The starting design is an antibody Fv set against a DUF779 domain-containing protein from Betaproteobacteria. All structures and outcomes here are computed predictions, not measurements.

Target sequence: MAIQRVVASDAALNLINDLKLRHGELIFHQSGGCCDGSAPMCFAAGEFMLGDADILLGEIGNVPFYMSKSQYEYWKHTQLIIDAIPGNGGMFSLERPSGLRFITRSRLFTDEELSDL

Starting design: VH: EVQLQESGPSLVKPSQTLSLTCSVTGDSITKGHWSWIRKFPGNKLEYMGYIRYDDVTEYHPSLKSRISITRDTSKNQHYLQLSSVTTEDTATYYCANGLLNYWGEGTLVTVSA VL: DIVLTQSPATLSVTPGDSVSLSCRASQSVSTKLHWYQQKSHESPRLLIKYATTRMSGIPSRFSGSGSGTDFTLSINSVETEDFGMYFCQQMNEDSITFGGGTKLEIK

Here is the predicted structure of the unmutated complex.
């Protein structure tokens, strides 16, 4: 099984499926910086415009997950694990009225996993 | 490409309700978020609020008691109503998509006796 | 509310000069800061999103930097079409606010 740079918990996958049914095609963007407030944002696909420095990190629940090149330098040695917990999502993030919010958890890749990437 | 156009009266009397229409072409308002922003004399911008395609709204706290954003999907339009206006509401009003990527041309509304 | 303070209020330059525009937030906004250009009689145009990401079609002479509370928009070798107003905008979890703007004008 190929190792992925971004994955989702069962709770996040359930929320993604609900959002797809309600809103159609989705896109994720990891917002924020190294110092605080970094969070995955979920938008309708046509609402978020990609810029020059946005890269595709992978897919979760068949939804593309983007981040900036500078964010990638911060995260490149870790696997992102997108979870859903009680809370209020970010402004314009589609989960905001649901009572749940997406968060990013992380773990370091092992040396073996890094070599396989 | 998304295009937005504001329309409505350019002059409103104090204590009346300001009503504006945003006509959207090149995309459907049945998706995403749709916003209103205003620019005061002196170039100060204020985000007023949005309506989401499923009628979820969120408004600037200072405007909550006076603002209503609504939509008509059959016309692909969304609307701003601001009640009990004063001369301090004189501004250029813009509509935009929720992430503010596309803005309308703006319409100047003057509140004057 | 998060207050964004832009400086200077007016920046007078000659085409070819390189300039930096400052935006300072009253509390951390992480990298959730965006830059807009507004020329006379035009609507605002998004230049830079999330502090550093240039939007498609924006010339490479524009760049953004910063995080937390201090942000900079840089224009290397200003061209005549660059004169106008520049606004920063933050979008934290609960609010959207704008800076007061910097007017870039010909000297």
């Amino acid at each position: 099984m190929a190792i992925q740079r971004v994955v989702a918990s069962d709770a996040a996958l359930n929320l993604i499926n609900d959002l797809k049914l309600r809103h159609g095609e989705l896109i994720f963007h990891q917002s924020g910086g190294c110092c605080d407030g970094s969070a995955p944002m979920c938008f309708a696909a046509g609402e978020f415009m990609l810029g020059d420095a946005d890269i595709l990190l992978g897919e979760i629940g068949n939804v593309p997950f983007y981040m900036s090149k500078s964010q990638y330098e911060y995260w490149k040695h870790t696997q992102l694990i997108i979870d859903a917990i009680p809370g209020n999502g970010g402004m314009f993030s589609l989960e905001r009225p649901s009572g749940l919010r997406f968060i990013t958890r992380s773990r370091l890749f092992t040396d073996e996993e890094l070599s396989d990437l | 490409e998304v295009q937005l156009q504001e329309s409505g009266p350019s002059l409103v009397k104090p204590s009346q309700t300001l009503s504006l229409t945003c006509s959207v072409t090149g995309d459907s308002i049945t998706k995403g978020h749709w916003s209103w922003i205003r620019k005061f004399p002196g170039n100060k911008l204020e985000y007023m609020g949005y309506i989401r395609y499923d009628d979820v709204t969120e408004y600037h706290p200072s405007l909550k008691s006076r603002i209503s954003i609504t939509r008509d999907t059959s016309k692909n339009q969304h609307y701003l109503q601001l009640s009990s206006v004063t001369t301090e509401d004189t501004a250029t009003y813009y509509c935009a998509n929720g992430l503010l990527n596309y803005w309308g041309e703006g319409t100047l509304v003057t509140v004057s006796a | 509310d998060i207050v964004l303070t832009q400086s200077p209020a007016t920046l007078s330059v000659t085409p070819g000069d390189s300039v930096s525009l400052s935006c300072r937030a009253s509390q951390s906004v992480s990298t959730k800061l965006h830059w807009y250009q507004q020329k006379s009689h035009e609507s605002p145009r998004l230049l830079i999103k999330y502090a550093t990401t240039r939007m498609s079609g924006i010339p490479s002479r524009f760049s953004g930097s910063g995080s937390g509370t201090d942000f900079t928009l840089s224009i290397n070798s200003v061209e005549t079409e660059d004169f106008g107003m520049y606004f920063c905008q933050q979008m934290n979890e609960d609010s959207i606010t704008f800076g007061g703007g910097t007017k870039l004008e010909i000297k």

Numbering runs sequentially along each chain, with no antibody scheme. The heavy and light chains close around target Phe92, with heavy Leu99 also reaching target Phe43 and Phe48. CDR-H2 faces target Arg22, His23 and Pro97, while CDR-L1 follows the target's Gly32–Gly37 loop. Light Lys49, Arg54 and Asp94 form salt bridges with target Asp54, Asp52 and Arg96, respectively.

## Design 1: CDR-H1, L1 and L2

We begin with heavy Gly32→Asn, light Ser30→Arg and light Arg54→Tyr. The glycine grazes target Glu47, the serine hydrogen-bonds to target Gly33 and Asp36, and the arginine pairs with target Asp52. Think of this set as a large downgrade to predicted binding. Asn32 and Arg30 pack against target Glu47 and Gly37, but Tyr54 makes only glancing contact. Trading polar bonds for loose packing may be the cost.

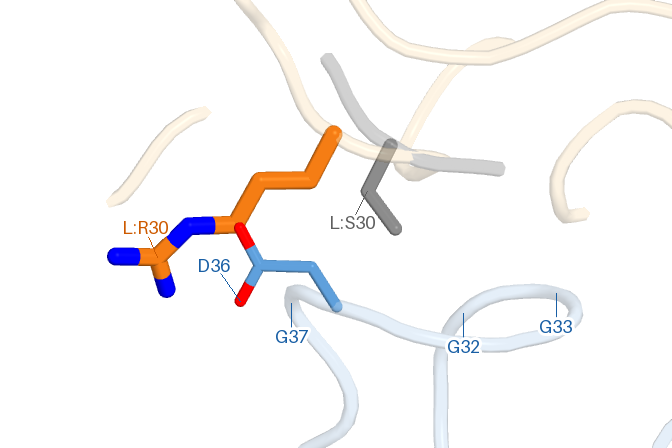
Light Ser30→Arg beside target Gly33, Asp36 and Gly37, with the old side chain gray, the new one orange and target residues blue. In every panel, a dashed line is a polar contact in that particular model; only those that persist from model to model count as bonds in the text.

## Design 2: heavy 33

Heavy His33→Tyr replaces a residue that hydrogen-bonds to target Glu47 and rests on target Phe92. This variant's computed binding is weaker than the parent sequence's. Tyrosine keeps the Phe92 contact but loses Glu47, and CDR-H2 contacts rearrange; either could contribute.

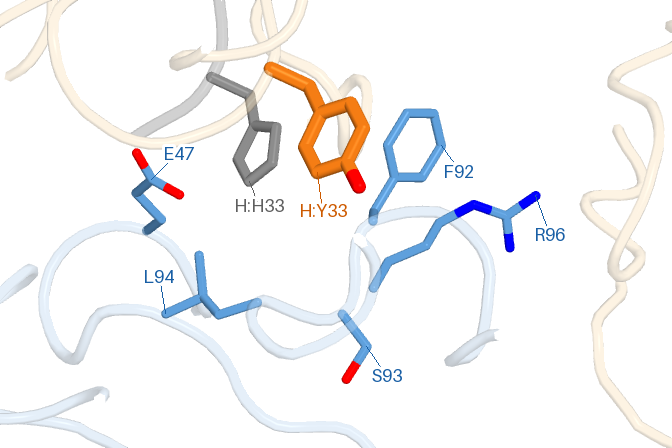
Heavy His33→Tyr near target Glu47 and Phe92.

## Design 3: CDR-H1, H3 and L3

Next come heavy Asp27→Arg, heavy Asn101→Gln and light Ser95→Thr. Asp27 has no steady partner, Asn101 bonds to the target Glu47 backbone and touches target Met49, and Ser95 skims target Met91. Predicted binding surpasses that of the parent sequence, and all three carry forward. Arg27 reaches the target Ala45 backbone and Glu47, Gln101 bonds to the Met49 backbone, and Thr95 stays peripheral. Better charge matching and longer reach may help, though the credit cannot be divided here.

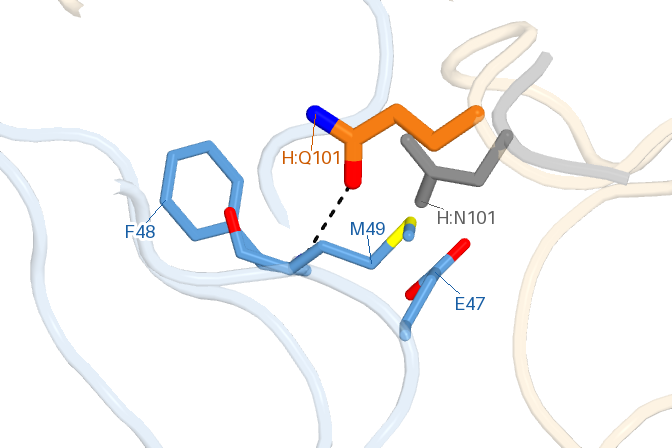
Heavy Asn101→Gln beside target Glu47, Phe48 and Met49.

## Design 4: heavy 31

Heavy Lys31→Ser shortens a side chain that only brushes target His23. The modelled interface is plausibly more stable, so this becomes the parent sequence. Serine packs against His23 and hydrogen-bonds to it, while heavy Tyr53 and Asp54 settle onto target Pro97. A compact hydrogen-bonding group seems to suit this histidine better than a long, flexible cation.

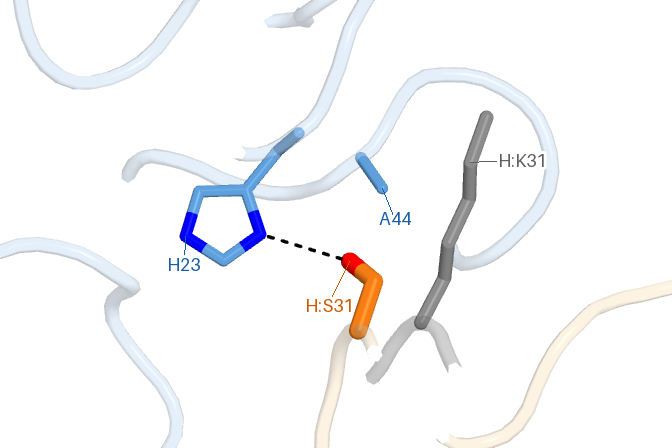
Heavy Lys31→Ser near target His23 and Ala44.

## Design 5: the heavy loops and CDR-L3

This design combines heavy His33→Arg, Tyr53→Trp and Gly98→Pro with light Asp94→Gly. His33 and, faintly, Gly98 touch target Phe92; Tyr53 lies across target Arg22, His23, Leu94 and Pro97; Asp94 pairs with target Arg96. Versus the parent sequence, it is predicted to be much the weaker binder. Arg33 and Pro98 both meet Phe92, but Trp53 drops the tyrosine's bond to the Leu94 backbone and Gly94 cannot form a salt bridge. Those polar losses are plausible causes.

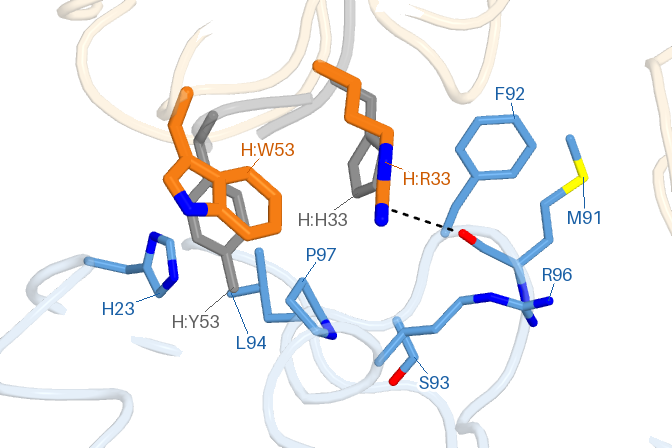
Heavy Tyr53→Trp and His33→Arg around target His23, Phe92, Leu94 and Pro97.

## Design 6: heavy 33, 52 and 102

Heavy His33→Leu, Arg52→Lys and Tyr102→Arg alter residues lying against target Phe92, Pro97 and Met49, respectively. Together they are predicted to reduce affinity sharply. Each replacement keeps its partner, so the local contacts explain little, although heavy Ser31 loses its bond to target His23.

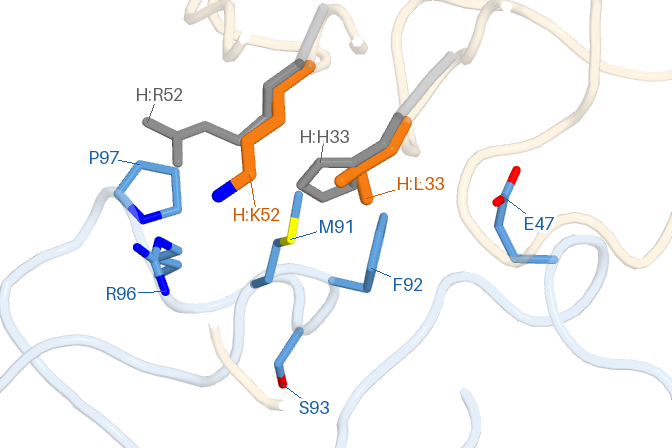
Heavy His33→Leu and Arg52→Lys near target Phe92, Arg96 and Pro97.

## Design 7: CDR-H3, L2 and L3

Heavy Gly98→His and Tyr102→His accompany light Arg54→Leu and Asp94→Asn. The heavy pair lie by target Phe92 and Met49; the light pair make salt bridges to target Asp52 and Arg96. Count this as a major downgrade to computed binding. His98 bonds to target Glu47 and Phe92, and His102 keeps Met49, but both bridges go, and heavy His33 and Tyr50 leave Phe92. New salt bridges elsewhere apparently cannot compensate.

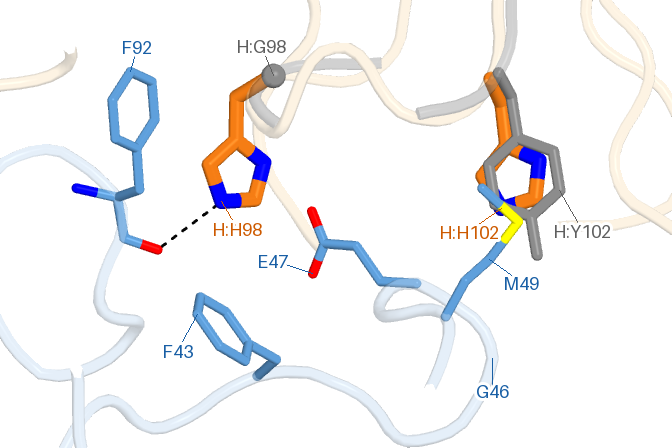
Heavy Tyr102→His and Gly98→His near target Glu47, Met49 and Phe92.

## Design 8: light 50

Light Tyr50→Phe removes the hydroxyl from a ring lying on target His29, Ser31 and Phe48. Predicted binding is on par with the parent sequence, which stays. Phenylalanine makes the same contacts, suggesting the hydroxyl adds little.

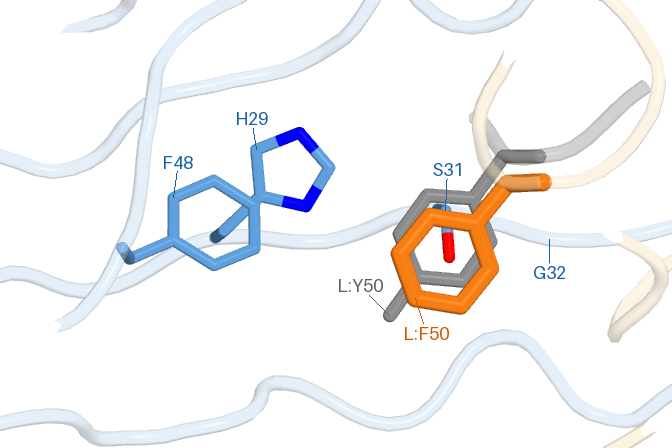
Light Tyr50→Phe against target His29, Ser31 and Phe48.

## Design 9: CDR-H2, H3 and L1

Here we have heavy Tyr53→Leu, Leu99→Phe and Tyr102→Lys, plus light Ser30→Leu. Tyr53 covers the target His23–Pro97 patch, Leu99 sits among the target phenylalanines, Tyr102 touches target Met49, and Ser30 now just skirts target Gly33 and Gly37. Modelled binding resembles that of the parent sequence, so nothing is kept. Leu53 retains only His23, Phe99 holds Phe43 and Phe48, and Lys102 disengages. Leu30 packing on the glycines and heavy His33 rebonding to target Glu47 may offset the losses.

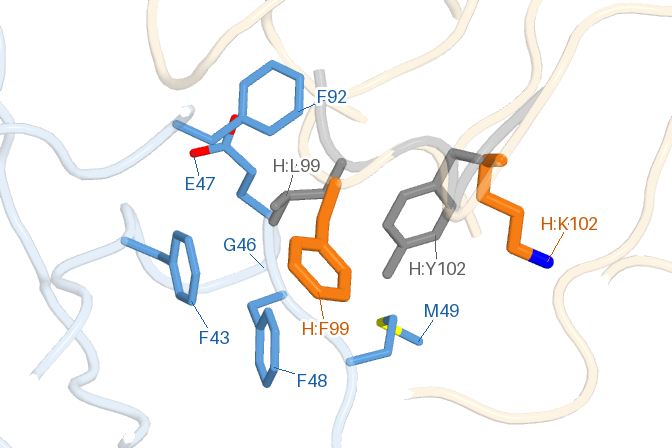
Heavy Leu99→Phe and Tyr102→Lys near target Phe43, Phe48 and Met49.

## Design 10: heavy 31 and 52, light 49 and 95

Heavy Ser31→Ala and Arg52→Lys change contacts with target His23 and Pro97. With them come light Lys49→Arg, at the bridge to target Asp54, and light Thr95→Phe, beside target Met91. The predicted interface is less stable. Arg49 reproduces the lysine's interactions and Phe95 stays marginal, but Ala31 loses His23 and CDR-H2 loosens from Pro97. That points tentatively to the heavy side.

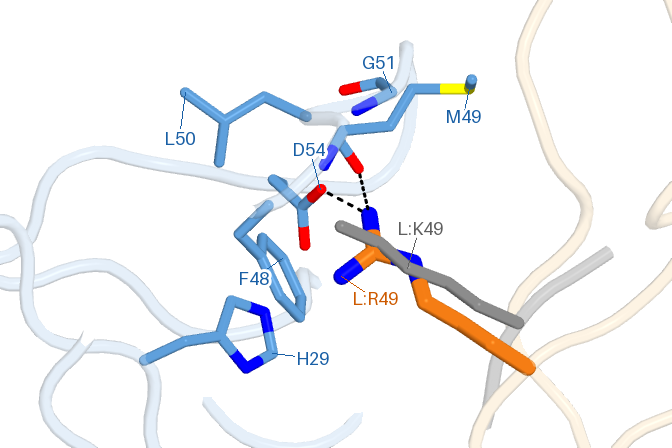
Light Lys49→Arg beside target Phe48, Met49 and Asp54.

## Design 11: heavy 99

Heavy Leu99→Arg changes the residue nestled against target Phe43, Glu47, Phe48 and Phe92. In the model, this variant is by far the weaker binder. Arginine still touches the rings but makes no salt bridge to Glu47. Burying an unpaired charge among aromatics is the likely penalty.

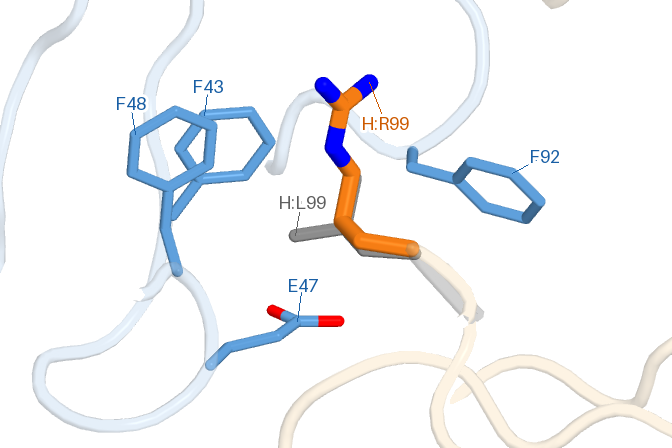
Heavy Leu99→Arg among target Phe43, Glu47, Phe48 and Phe92.

## Design 12: light 95

Light Thr95→Val swaps a hydroxyl for a methyl at the fringe of target Met91. It is predicted to preserve affinity, and the parent sequence stands. Valine is equally detached, so polarity probably matters little here.

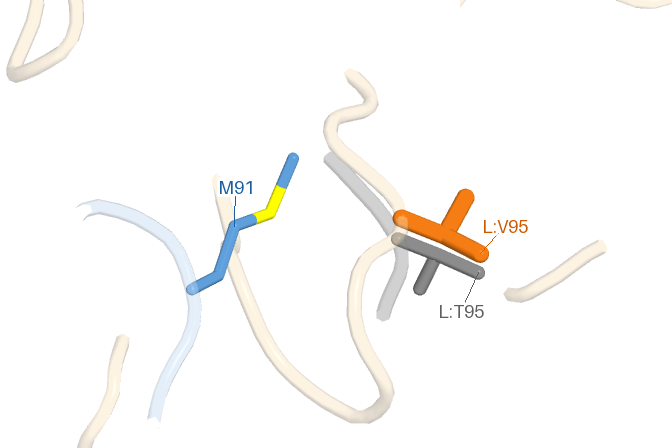
Light Thr95→Val beside target Met91.

## Design 13: CDR-H1, H3 and L2

Heavy His33→Tyr, Leu99→Ile and Tyr102→Ile join light Tyr50→Glu. The old residues rest, in order, on target Phe92, the phenylalanine cluster, Met49, and His29, Ser31 and Phe48. Think of the combination as an upgrade to predicted binding; all four enter the parent sequence.

Tyr33 keeps Phe92 and bonds to the target Ser93 backbone, Ile99 holds the cluster, and Ile102 makes little contact. Glu50 exchanges ring packing for hydrogen bonds to target Ser31 and the Gly32 backbone. Tyr33 alone was unfavorable earlier, but this time the histidine had no Glu47 bonds to lose. Context may explain the difference, or the other substitutions may supply the gain.

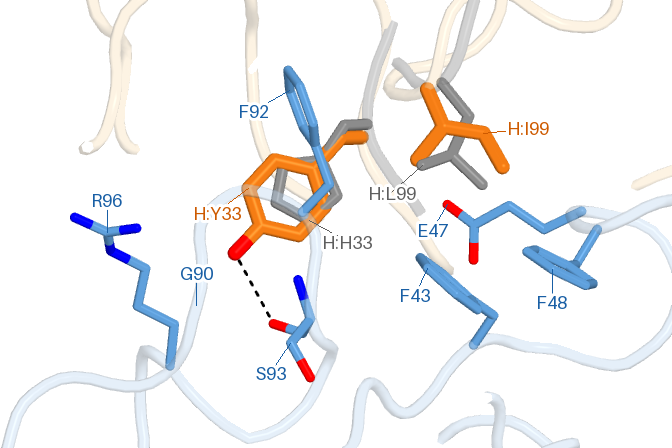
Heavy Leu99→Ile and His33→Tyr near target Phe43, Phe48, Phe92 and Ser93.

## Design 14: heavy 31 and 102, light 32 and 96

The substitutions are heavy Ser31→His and Ile102→Val, with light Lys32→Thr and Ile96→Val. Ser31 bonds to target His23, Ile102 grazes target Met49, Lys32 holds the target's glycine-rich loop, and Ile96 touches target Met91 and Phe92. Computed binding is level with the parent sequence, which is retained. His31 preserves the hydrogen bond and the valines behave much like the isoleucines, perhaps explaining the tie, although Thr32 largely lets go.

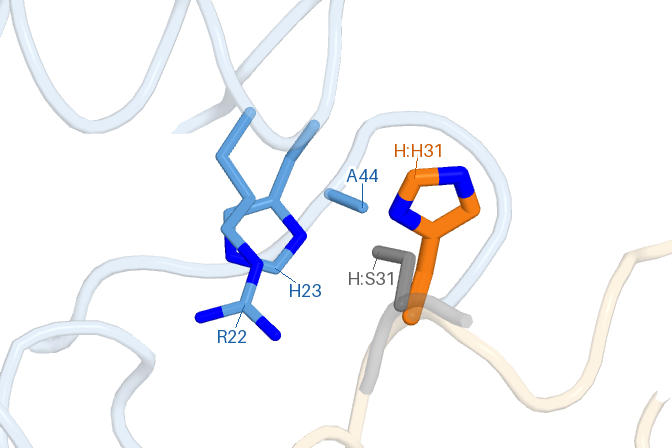
Heavy Ser31→His near target Arg22 and His23.

## Design 15: CDR-H1, H2 and L2

Heavy Tyr33→Arg, Ser35→Trp and Tyr53→Ala come with light Arg54→Gly. Tyr33 engages target Phe92 and Ser93, Ser35 just reaches Phe92, Tyr53 spans target His23 to Pro97, and Arg54 pairs with target Asp52. Predicted binding trails the parent sequence badly. Arg33 gains a bridge to target Glu47 and Trp35 meets target Met91 and Phe92. However, Ala53 vacates its patch and Gly54 keeps only a backbone bond, losses that probably dominate.

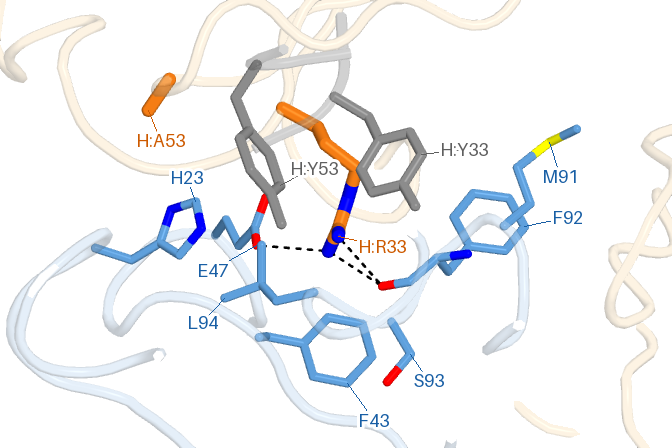
Heavy Tyr33→Arg and Tyr53→Ala near target His23, Glu47, Phe92 and Leu94.

## Design 16: heavy 27

Heavy Arg27→Asp reverts a residue now resting on target Gly46. The modelled interface is plausibly less stable. Aspartate lands near target Glu47, so repulsion is the likely reason, which also suggests Arg27 contributed in design 3.

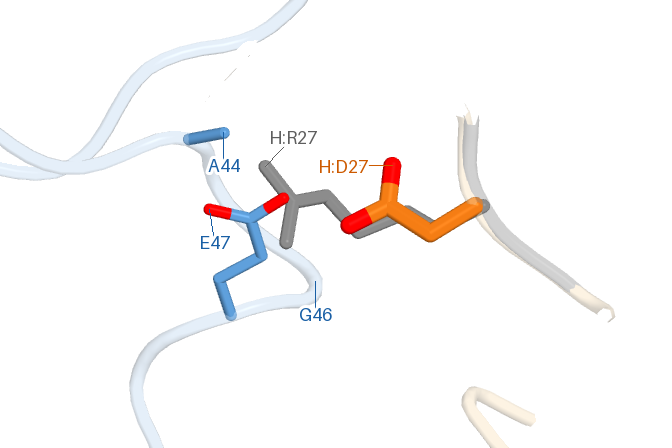
Heavy Arg27→Asp near target Gly46 and Glu47.

## Design 17: heavy 31, 53 and 99

Heavy Ser31→Gly, Tyr53→Ser and Ile99→Val trim side chains at target His23, the adjoining Leu94–Pro97 surface and the phenylalanine cluster. Versus the parent sequence, this is computed to be a far weaker binder. Gly31 detaches, Ser53 scarcely reaches His23, and Val99 loses Phe92. The smaller residues probably leave the interface underfilled.

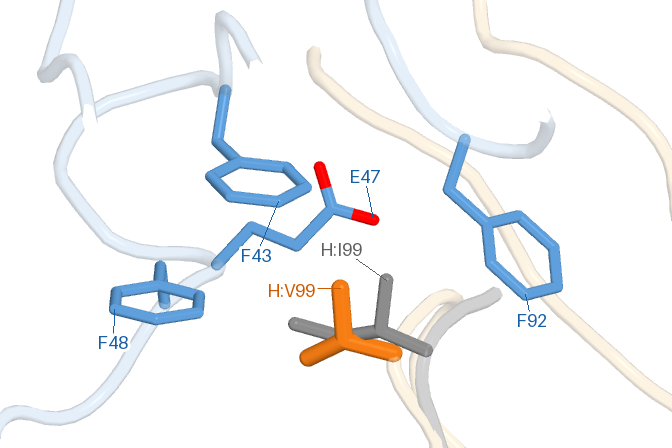
Heavy Ile99→Val among target Phe43, Phe48 and Phe92.

## Design 18: heavy 33 and 53, light 31 and 94

Heavy Tyr33→Asn and Tyr53→Ser remove rings from target Phe92 and the His23–Pro97 patch. Light Thr31→His and Asp94→Trp replace partners of the target Gly33 backbone and Arg96. The set is predicted to reduce affinity greatly. Asn33 still engages Phe92 and His31 keeps Gly33, but Ser53 and Trp94 hardly meet the target. The emptied patch and broken salt bridge are the likeliest causes.

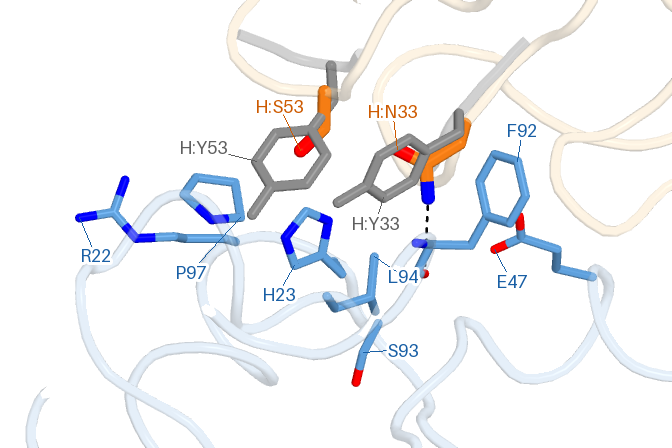
Heavy Tyr33→Asn and Tyr53→Ser near target His23, Phe92, Leu94 and Pro97.

## What the target asks of a binder

The best sequence is design 13, confidently modelled and predicted to bind far better than the start: VH: EVQLQESGPSLVKPSQTLSLTCSVTGRSITSGYWSWIRKFPGNKLEYMGYIRYDDVTEYHPSLKSRISITRDTSKNQHYLQLSSVTTEDTATYYCANGILQIWGEGTLVTVSA VL: DIVLTQSPATLSVTPGDSVSLSCRASQSVSTKLHWYQQKSHESPRLLIKEATTRMSGIPSRFSGSGSGTDFTLSINSVETEDFGMYFCQQMNEDTITFGGGTKLEIK

It carries heavy Arg27, Ser31, Tyr33, Ile99, Gln101 and Ile102, with light Glu50 and Thr95.

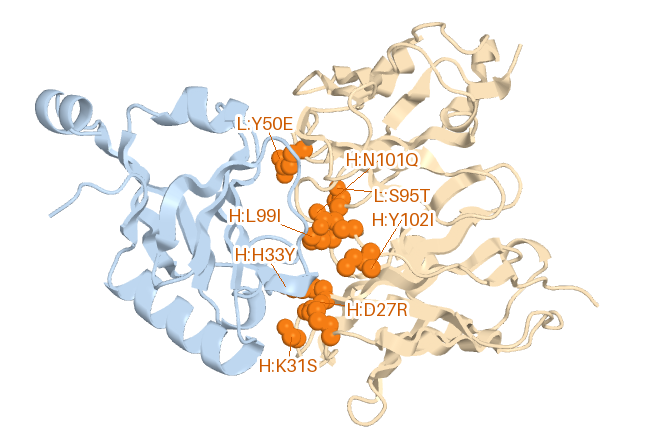
The final complex, with the target pale blue, the binder pale orange and side chains that differ from the start as orange spheres.

The predictions favor a hydrophobic center over target Phe43, Phe48 and Phe92, with isoleucine or leucine at heavy 99, supported by heavy Tyr33 and Tyr50 and light Met91 and Ile96. Around it, they favor a hydrogen-bonding serine or histidine at heavy 31 for target His23, and arginine over aspartate at heavy 27 near target Glu47. Heavy 53 appears to need bulk, with tyrosine the best supported. Polar CDR-L1 residues and light Glu50 suit the target's glycine-rich loop, while heavy Gln101 and light Lys49 hold the target Met49 backbone. Light 95 looks permissive.

Light Arg54 and Asp94 seem worth keeping for target Asp52 and Arg96: every design replacing either fares far worse in the predictions, though always alongside other substitutions. The same caveat applies to very small residues at heavy 53. The clearest things to avoid, each modelled alone, are arginine at heavy 99, aspartate at heavy 27 and lysine at heavy 31.